Mutating a minibinder against a phosphoribosyl-ATP pyrophosphohydrolase

This site poses a problem of mixed chemistry. Along a short loop and the helical stretch after it, nonpolar proline, alanine, methionine and isoleucine side chains lie among glutamates and an arginine. Covering such a surface displaces water from greasy and charged groups alike, and the charged ones pay a price unless they find new partners.

The target was a phosphoribosyl-ATP pyrophosphohydrolase from Paracoccaceae, possibly a single domain of it: MADKAERDTLSIVREWHEAFDVPVVETPSIPEARAPMRLAILEEEVAELRQAVEAGDMVEVLDALCDIQYVLDGTFLEFGLHPLKAAAMAEVHASNMSKLGADGRPVLREDGKVLKGPDFCPPDLTAVLAREK

The starting design was an 84-residue minibinder: QSREERRREKKIARMYLEKYSNMFQSLFDAIGDRNPELYEELRELFKEFMQTYKDFWDEEISFDEFMELMEEFYEQLLEFRAAQ

Here is the predicted structure of the unmutated complex.
Amino acid sequence: MADKAERDTLSIVREWHEAFDVPVVETPSIPEARAPMRLAILEEEVAELRQAVEAGDMVEVLDALCDIQYVLDGTFLEFGLHPLKAAAMAEVHASNMSKLGADGRPVLREDGKVLKGPDFCPPDLTAVLAREK
Amino acid sequence: QSREERRREKKIARMYLEKYSNMFQSLFDAIGDRNPELYEELRELFKEFMQTYKDFWDEEISFDEFMELMEEFYEQLLEFRAAQ
């Protein structure tokens, strides 16, 4: 059996938005009413995850994680940030990976927190946003 | 009140949140910066709407109270639509 390419979650959620006439905005913006609404929904899904973890209910944990991802991707779509998601994630990932020490291993504080190594590069999301001009 | 009934009420409340937030957004977009006083009046109504939703979610008001307030918000949204 040949493995199929897994669809990314942004594409899946976009399909749902288009089918149900939920906004997909193409220019970065923070909508006056829909942004607070999406924040409220996200907060509710995080609370559902917390409850599922406390209950030890793995089905509900998985469901809540999927719902959180669905809301996050929907927020990219409604804020006009989805064209930038891949570039923004790559920038953040590169920054996080730049925390490695000169020996190619994490530099750790005694409590396990990953410290910034000598080659740390902070993310430049201002440059990413400038691509939409 | 049973857990199933509460779950159904929350699903309905989310449908109102989505629908009314879309109506609010359309009105904000239509008013824009052409009428700052009307825009601010709409912002105050939206704050009341969001607070009502949170009060229901936090069990500070009942589902019946929530539904009565949704009807009042709908009538007020229609007035804003006529005014803009």

Every structure and binding effect described here was predicted by computation, and none was measured. Target residues are always labelled as such; all others belong to the binder.

In the starting model, helix 1 formed salt bridges from R14 to target E44 and E45, and from E18 to target R34. L17 and S21 lay against target M37, Q25 hydrogen-bonded to the backbone of target E32, A33 and R34, and F28 covered target E32 and A33. On helix 2, Y39 and R43 engaged target E32, F46 and M50 met target P36, and Y53 and W57 reached target E44.

1. N22V+F28N, both on helix 1, ranked far lower than the starting design. V22 rested on target R34, which N22 had only grazed, and S21 gained a hydrogen bond to that arginine. N28, however, hardly reached target E32 and A33. Losing the phenyl ring's cover may have outweighed the gains.

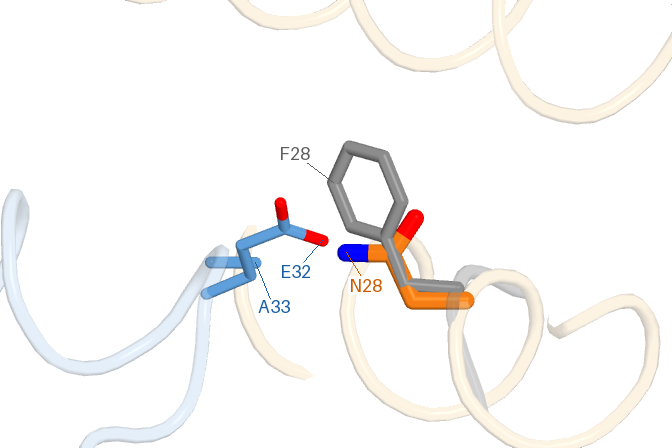
F28N beside target E32 and A33, with the old side chain gray, the new one orange and target residues blue. Each close-up shows one of several predicted models, with close polar atoms joined by dashes; the text follows the consensus of the predictions, so the two can differ.

2. R14L+E18P was predicted to weaken binding greatly. The model could not place this binder with confidence, so there were no new contacts to read. Both mutations removed side chains that had formed salt bridges, to target E44 and E45 and to target R34, and proline may also have distorted helix 1.

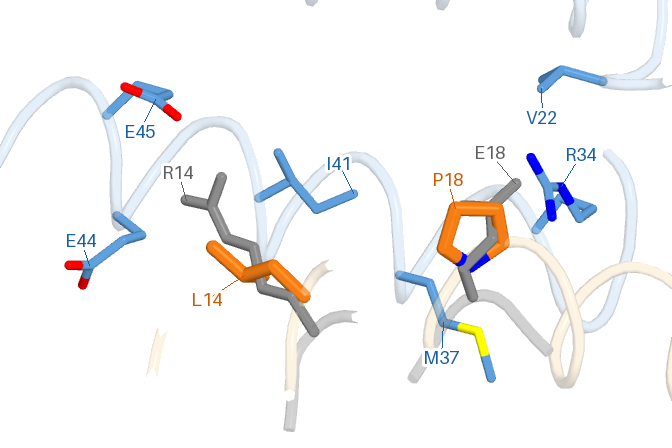
E18P and R14L with target R34, M37, I41, E44 and E45.

3. With R14I+L17N+Y53F, the design ranked far lower and had no reliable pose. Isoleucine could not replace the salt bridges of R14, asparagine put a polar group where leucine had met target M37 and I41, and phenylalanine lacked the hydroxyl that had bonded to target E44. Any of these could have contributed.

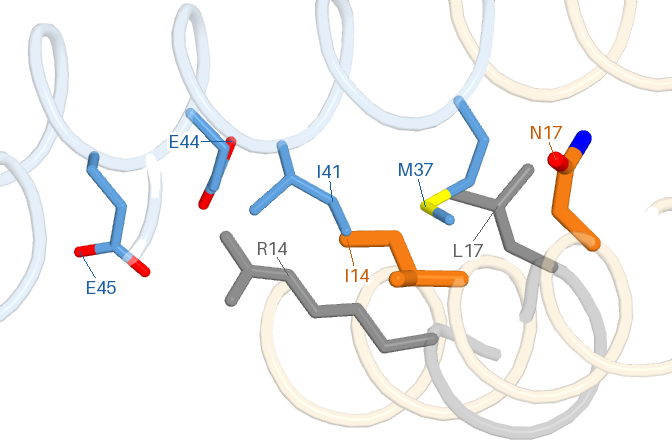
R14I and L17N with target M37, I41, E44 and E45.

4. L17H+M50K sharply weakened predicted binding, and no trustworthy complex emerged. L17 had lain against target M37 and I41, and M50 against target P36. Polar or charged replacements probably suited this nonpolar patch poorly.

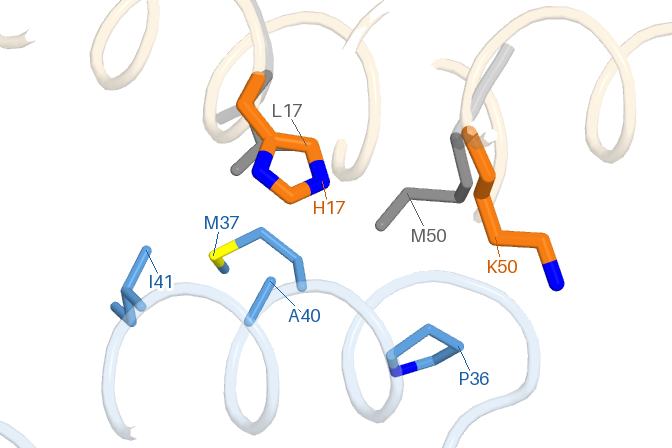
L17H and M50K with target P36, M37, A40 and I41.

5. E18M+W57I ranked higher and became the best design so far. On helix 1, position 18 exchanged its salt bridge with target R34 for a backbone hydrogen bond to the same residue. On helix 2, the smaller I57 leaned on target E44 as tryptophan had. Neither that salt bridge nor the large ring appeared essential, although the contacts did not explain the gain.

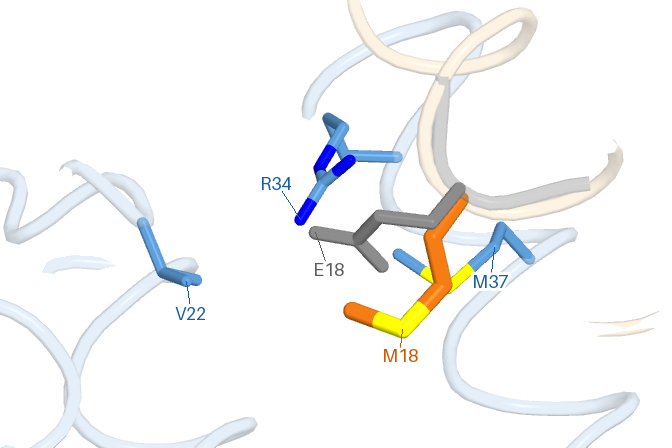
E18M with target V22, R34 and M37.

6. Added to design 5, K10Y+R43E+F46I ranked far lower, with no dependable placement on the target. K10, on helix 1, had barely reached target E48, whereas R43 had paired with target E32 and F46 had covered target A33 and P36. Repulsion between the new E43 and target E32 was a plausible cause, though it was not tested alone.

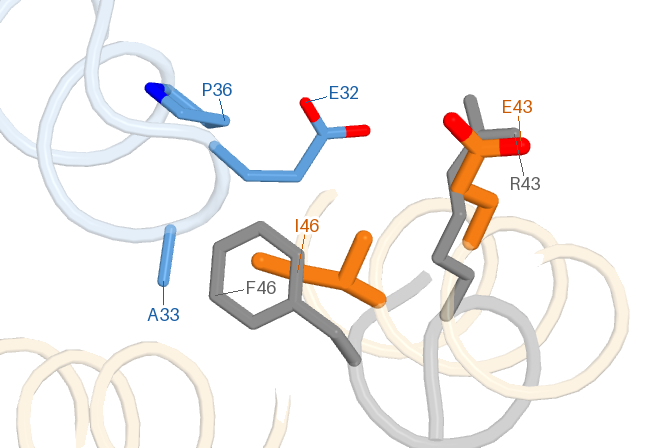
F46I and R43E with target E32, A33 and P36.

7. F28L+F46M was predicted to weaken binding substantially. L28 only brushed target E32 and A33, while M46 settled against those two residues and gave up the ring's contact with target P36. Both replacements were nonpolar, which suggested that shape and reach mattered as well as hydrophobicity.

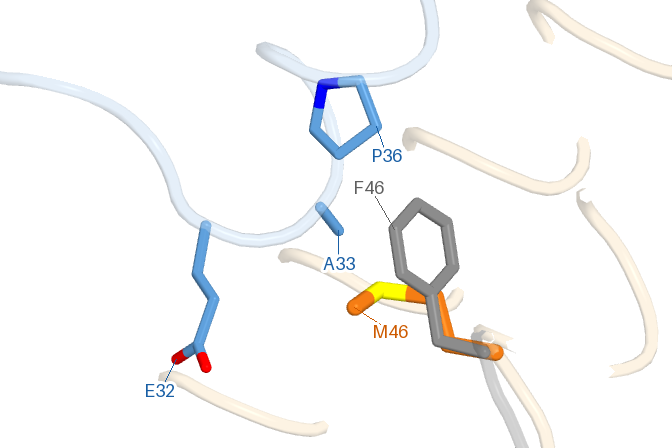
F46M with target E32, A33 and P36.

8. The design carrying F28K+R43Q ranked lower. Although lysine could in principle pair with target E32, K28 scarcely touched it or target A33. Q43 lost the salt bridge to target E32, and Y39 no longer packed against that glutamate, so this end of the interface seemed to have loosened.

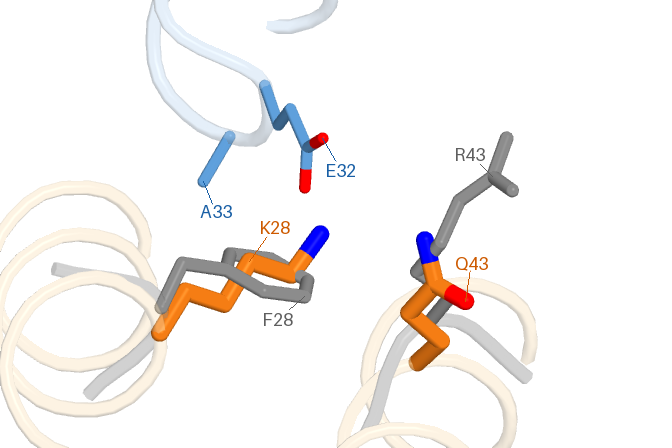
F28K and R43Q with target E32 and A33.

9. M18E+F46H+K47A was predicted to strengthen binding and, with I57 retained, became the best design so far. The restored E18 lay against target M37 instead of resuming its salt bridge, and N22 gained a hydrogen bond to target R34. On helix 2, H46 kept a flat ring over target A33 and P36, while position 47 made no steady target contact before or after. No single mutation could be credited.

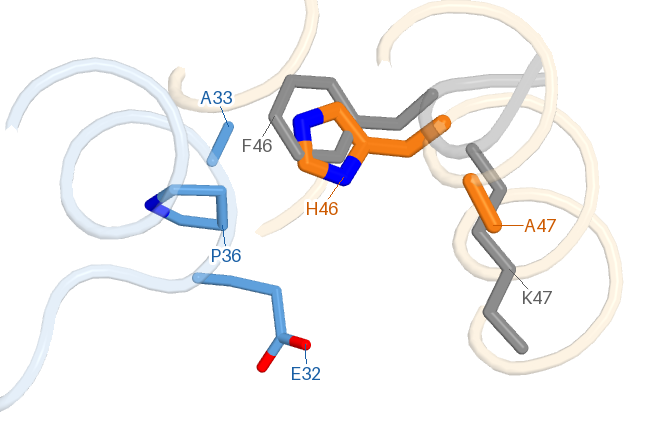
F46H and K47A with target E32, A33 and P36.

10. F28M+Y39W+R43M ranked lower than design 9. All three new side chains still pressed against target E32, and M28 also kept the contact with target A33. What disappeared were the hydrogen bond from Y39 and the salt bridge from R43. The target's carboxylate was probably being covered without polar compensation.

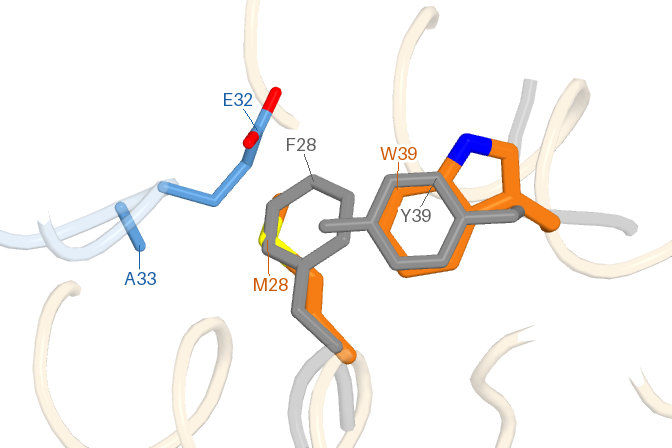
F28M and Y39W with target E32 and A33.

11. Predicted binding fell steeply with F24H+Q25R+H46F. Position 24, on helix 1, still only grazed target A33, and F46 sat on target A33 and P36 as histidine had. R25 lay against target P23 and R34 but lost glutamine's hydrogen bonds to the target backbone, a likely source of the drop. N22 also lost its bond to target R34, and F28 and Y39 their packing on target E32. New contacts, including a salt bridge from R7 to target E60, did not compensate.

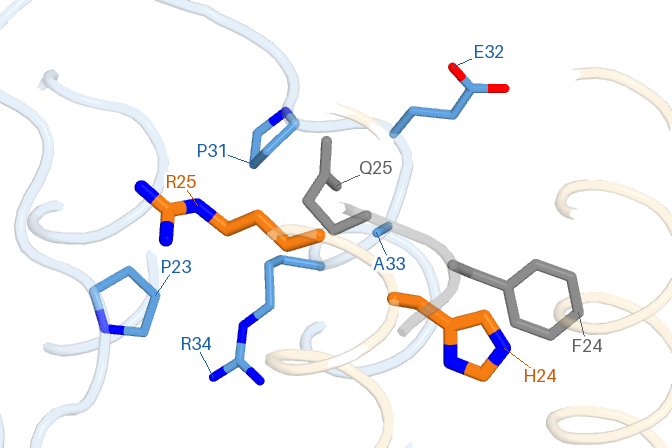
Q25R and F24H with target P23, P31, E32, A33 and R34.

12. Q25F+Y39N+M50F ranked far lower, and its position on the target was uncertain. A phenyl ring could not reproduce the hydrogen bonds from Q25 to the target backbone. Asparagine may have been too short to reach target E32 as Y39 had, and F50 was bulkier than the methionine that had rested on target P36.

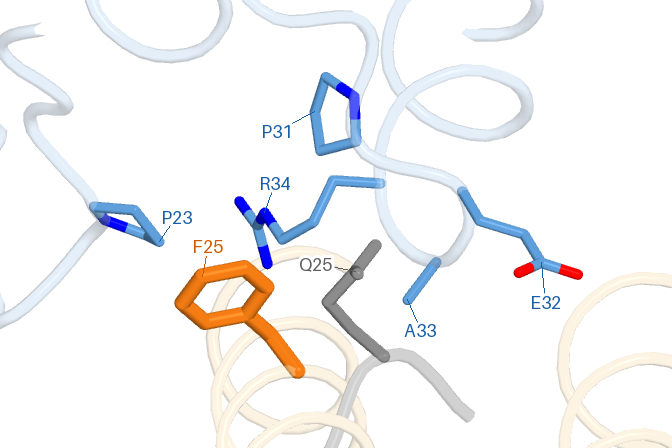
Q25F with target P23, P31, E32, A33 and R34.

13. For E18R+F28V+R43M, the prediction was much weaker binding. R18 left target M37 and only skimmed target R34, which carries the same charge. V28 barely met target E32 and A33, M43 lost the salt bridge to target E32, and Y39 lost its packing there. A new hydrogen bond from H46 to the backbone of target A33 was apparently not enough.

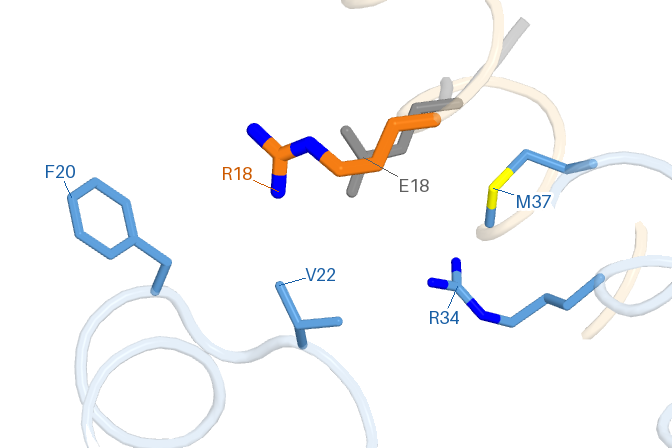
E18R with target F20, V22, R34 and M37.

14. R14F+Q25D+F28Y ranked far lower and yielded no convincing pose. F14 could not form arginine's salt bridges with target E44 and E45. D25 lacked glutamine's reach and hydrogen-bond donor, and would have brought negative charge near target E32. Whether a hydroxyl was tolerated at position 28 remained unknown.

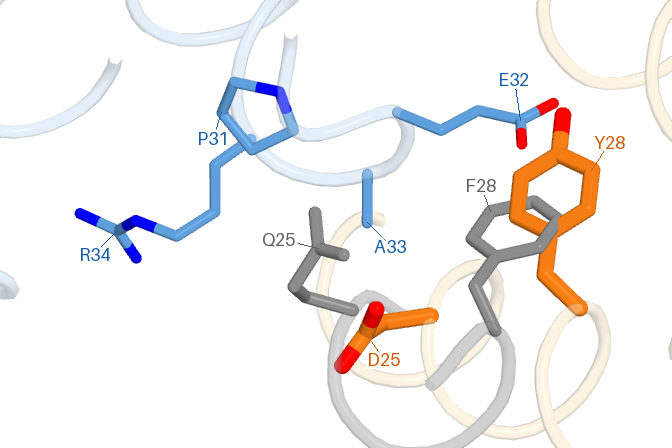
Q25D and F28Y with target P31, E32, A33 and R34.

15. E18R+F28S was predicted to weaken binding greatly. R18 made only glancing contact with target M37, as did the small S28 with target E32. Q25 lost its packing on target P31 and its bond to the backbone of target E32, and Y39 stopped packing on that glutamate. The F28 ring may therefore have helped to hold its neighbors in place.

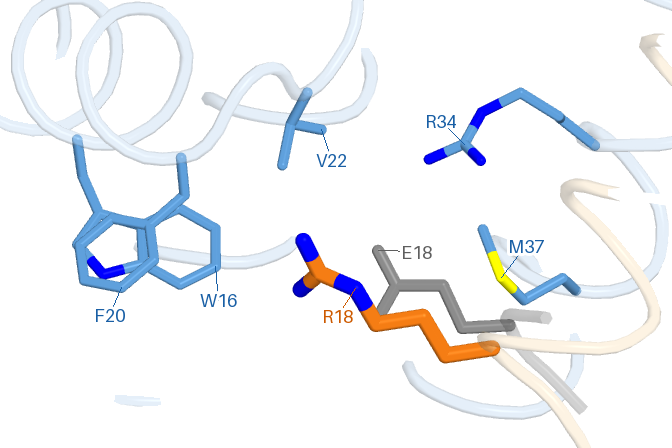
E18R with target W16, F20, V22, R34 and M37.

16. The helix 1 mutations L17D+N22T+Q25R ranked far lower, and the binder could not be placed reliably. Aspartate put a charge where leucine had met target M37. The other two mutations replaced the amides that had hydrogen-bonded to target R34 and the nearby backbone, so both nonpolar and polar contacts probably suffered.

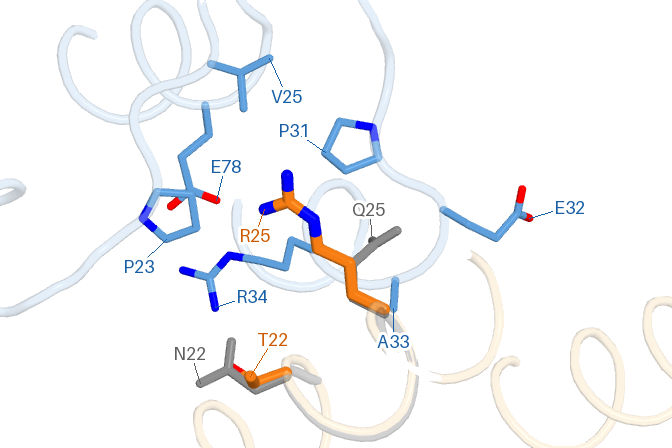
Q25R and N22T, laid onto the earlier design's pose, with target P31, E32, A33 and R34.

17. R14H+N22D+Y53F ranked lower. H14 touched target E44 but lost the salt bridges to target E44 and E45 and the contact with target I41. F53, without its hydroxyl, lay against target A40 instead of target E44, and I57 also lost that glutamate. D22 gained a salt bridge to target R34, which seemingly did not repay these losses.

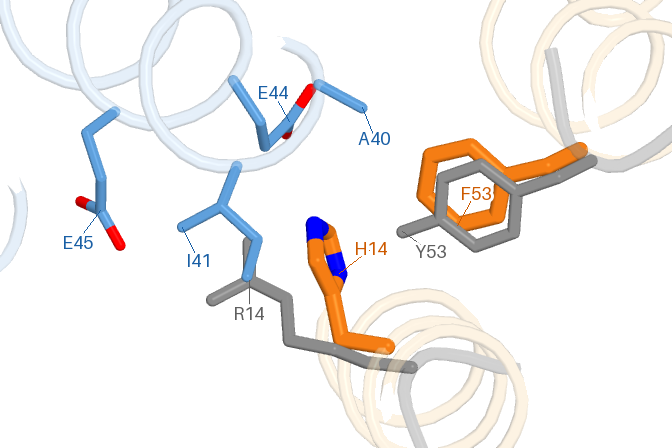
R14H and Y53F with target A40, I41, E44 and E45.

18. E59R+E68A left predicted binding essentially unchanged and was not carried forward. Position 59, in a loop, and position 68, on helix 3, had no steady contact with the target before or after, which probably explained why their charges mattered little.

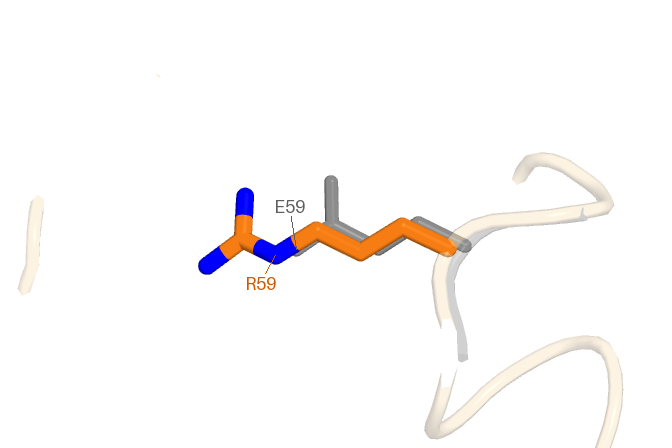
E59R, with no target residue close enough to be drawn.

Design 9 was the best overall. It ranked higher than the start, had a confidently predicted interface, and differed by F46H+K47A+W57I, position 18 having returned to glutamate.

Its sequence was: QSREERRREKKIARMYLEKYSNMFQSLFDAIGDRNPELYEELRELHAEFMQTYKDFIDEEISFDEFMELMEEFYEQLLEFRAAQ

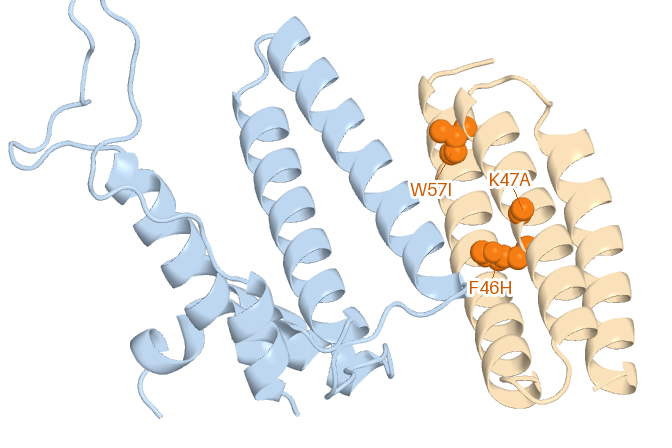
The final complex, with the target pale blue, the binder pale orange and the side chains that differ from the start as orange spheres.

The predictions favored a binder with a largely nonpolar center and polar partners at both ends, although mutations always came in groups, so each position's role is an inference. At one end, they favored a long cation at position 14 for target E44 and E45, with the Y53 hydroxyl bonded to target E44. At the other, they favored the Q25 amide on the backbone of target E32 to R34, the F28 ring over target E32 and A33, and Y39 and R43 as hydrogen-bond donor and countercharge for target E32. In between, the preferred arrangement had L17 and a small S21 on target M37, M50 on target P36, N22 bonded to target R34, and a flat ring, histidine or phenylalanine, at position 46. Positions 18, 47 and 57 allowed some change, as did 59 and 68 away from the interface.

The changes to avoid were those found in lower-ranked designs: polar or charged side chains at 17 and 50, replacement of Q25, loss of the ring at 28 or 46, proline or arginine at 18, and removal of the polar partners of target E32, E44 and E45.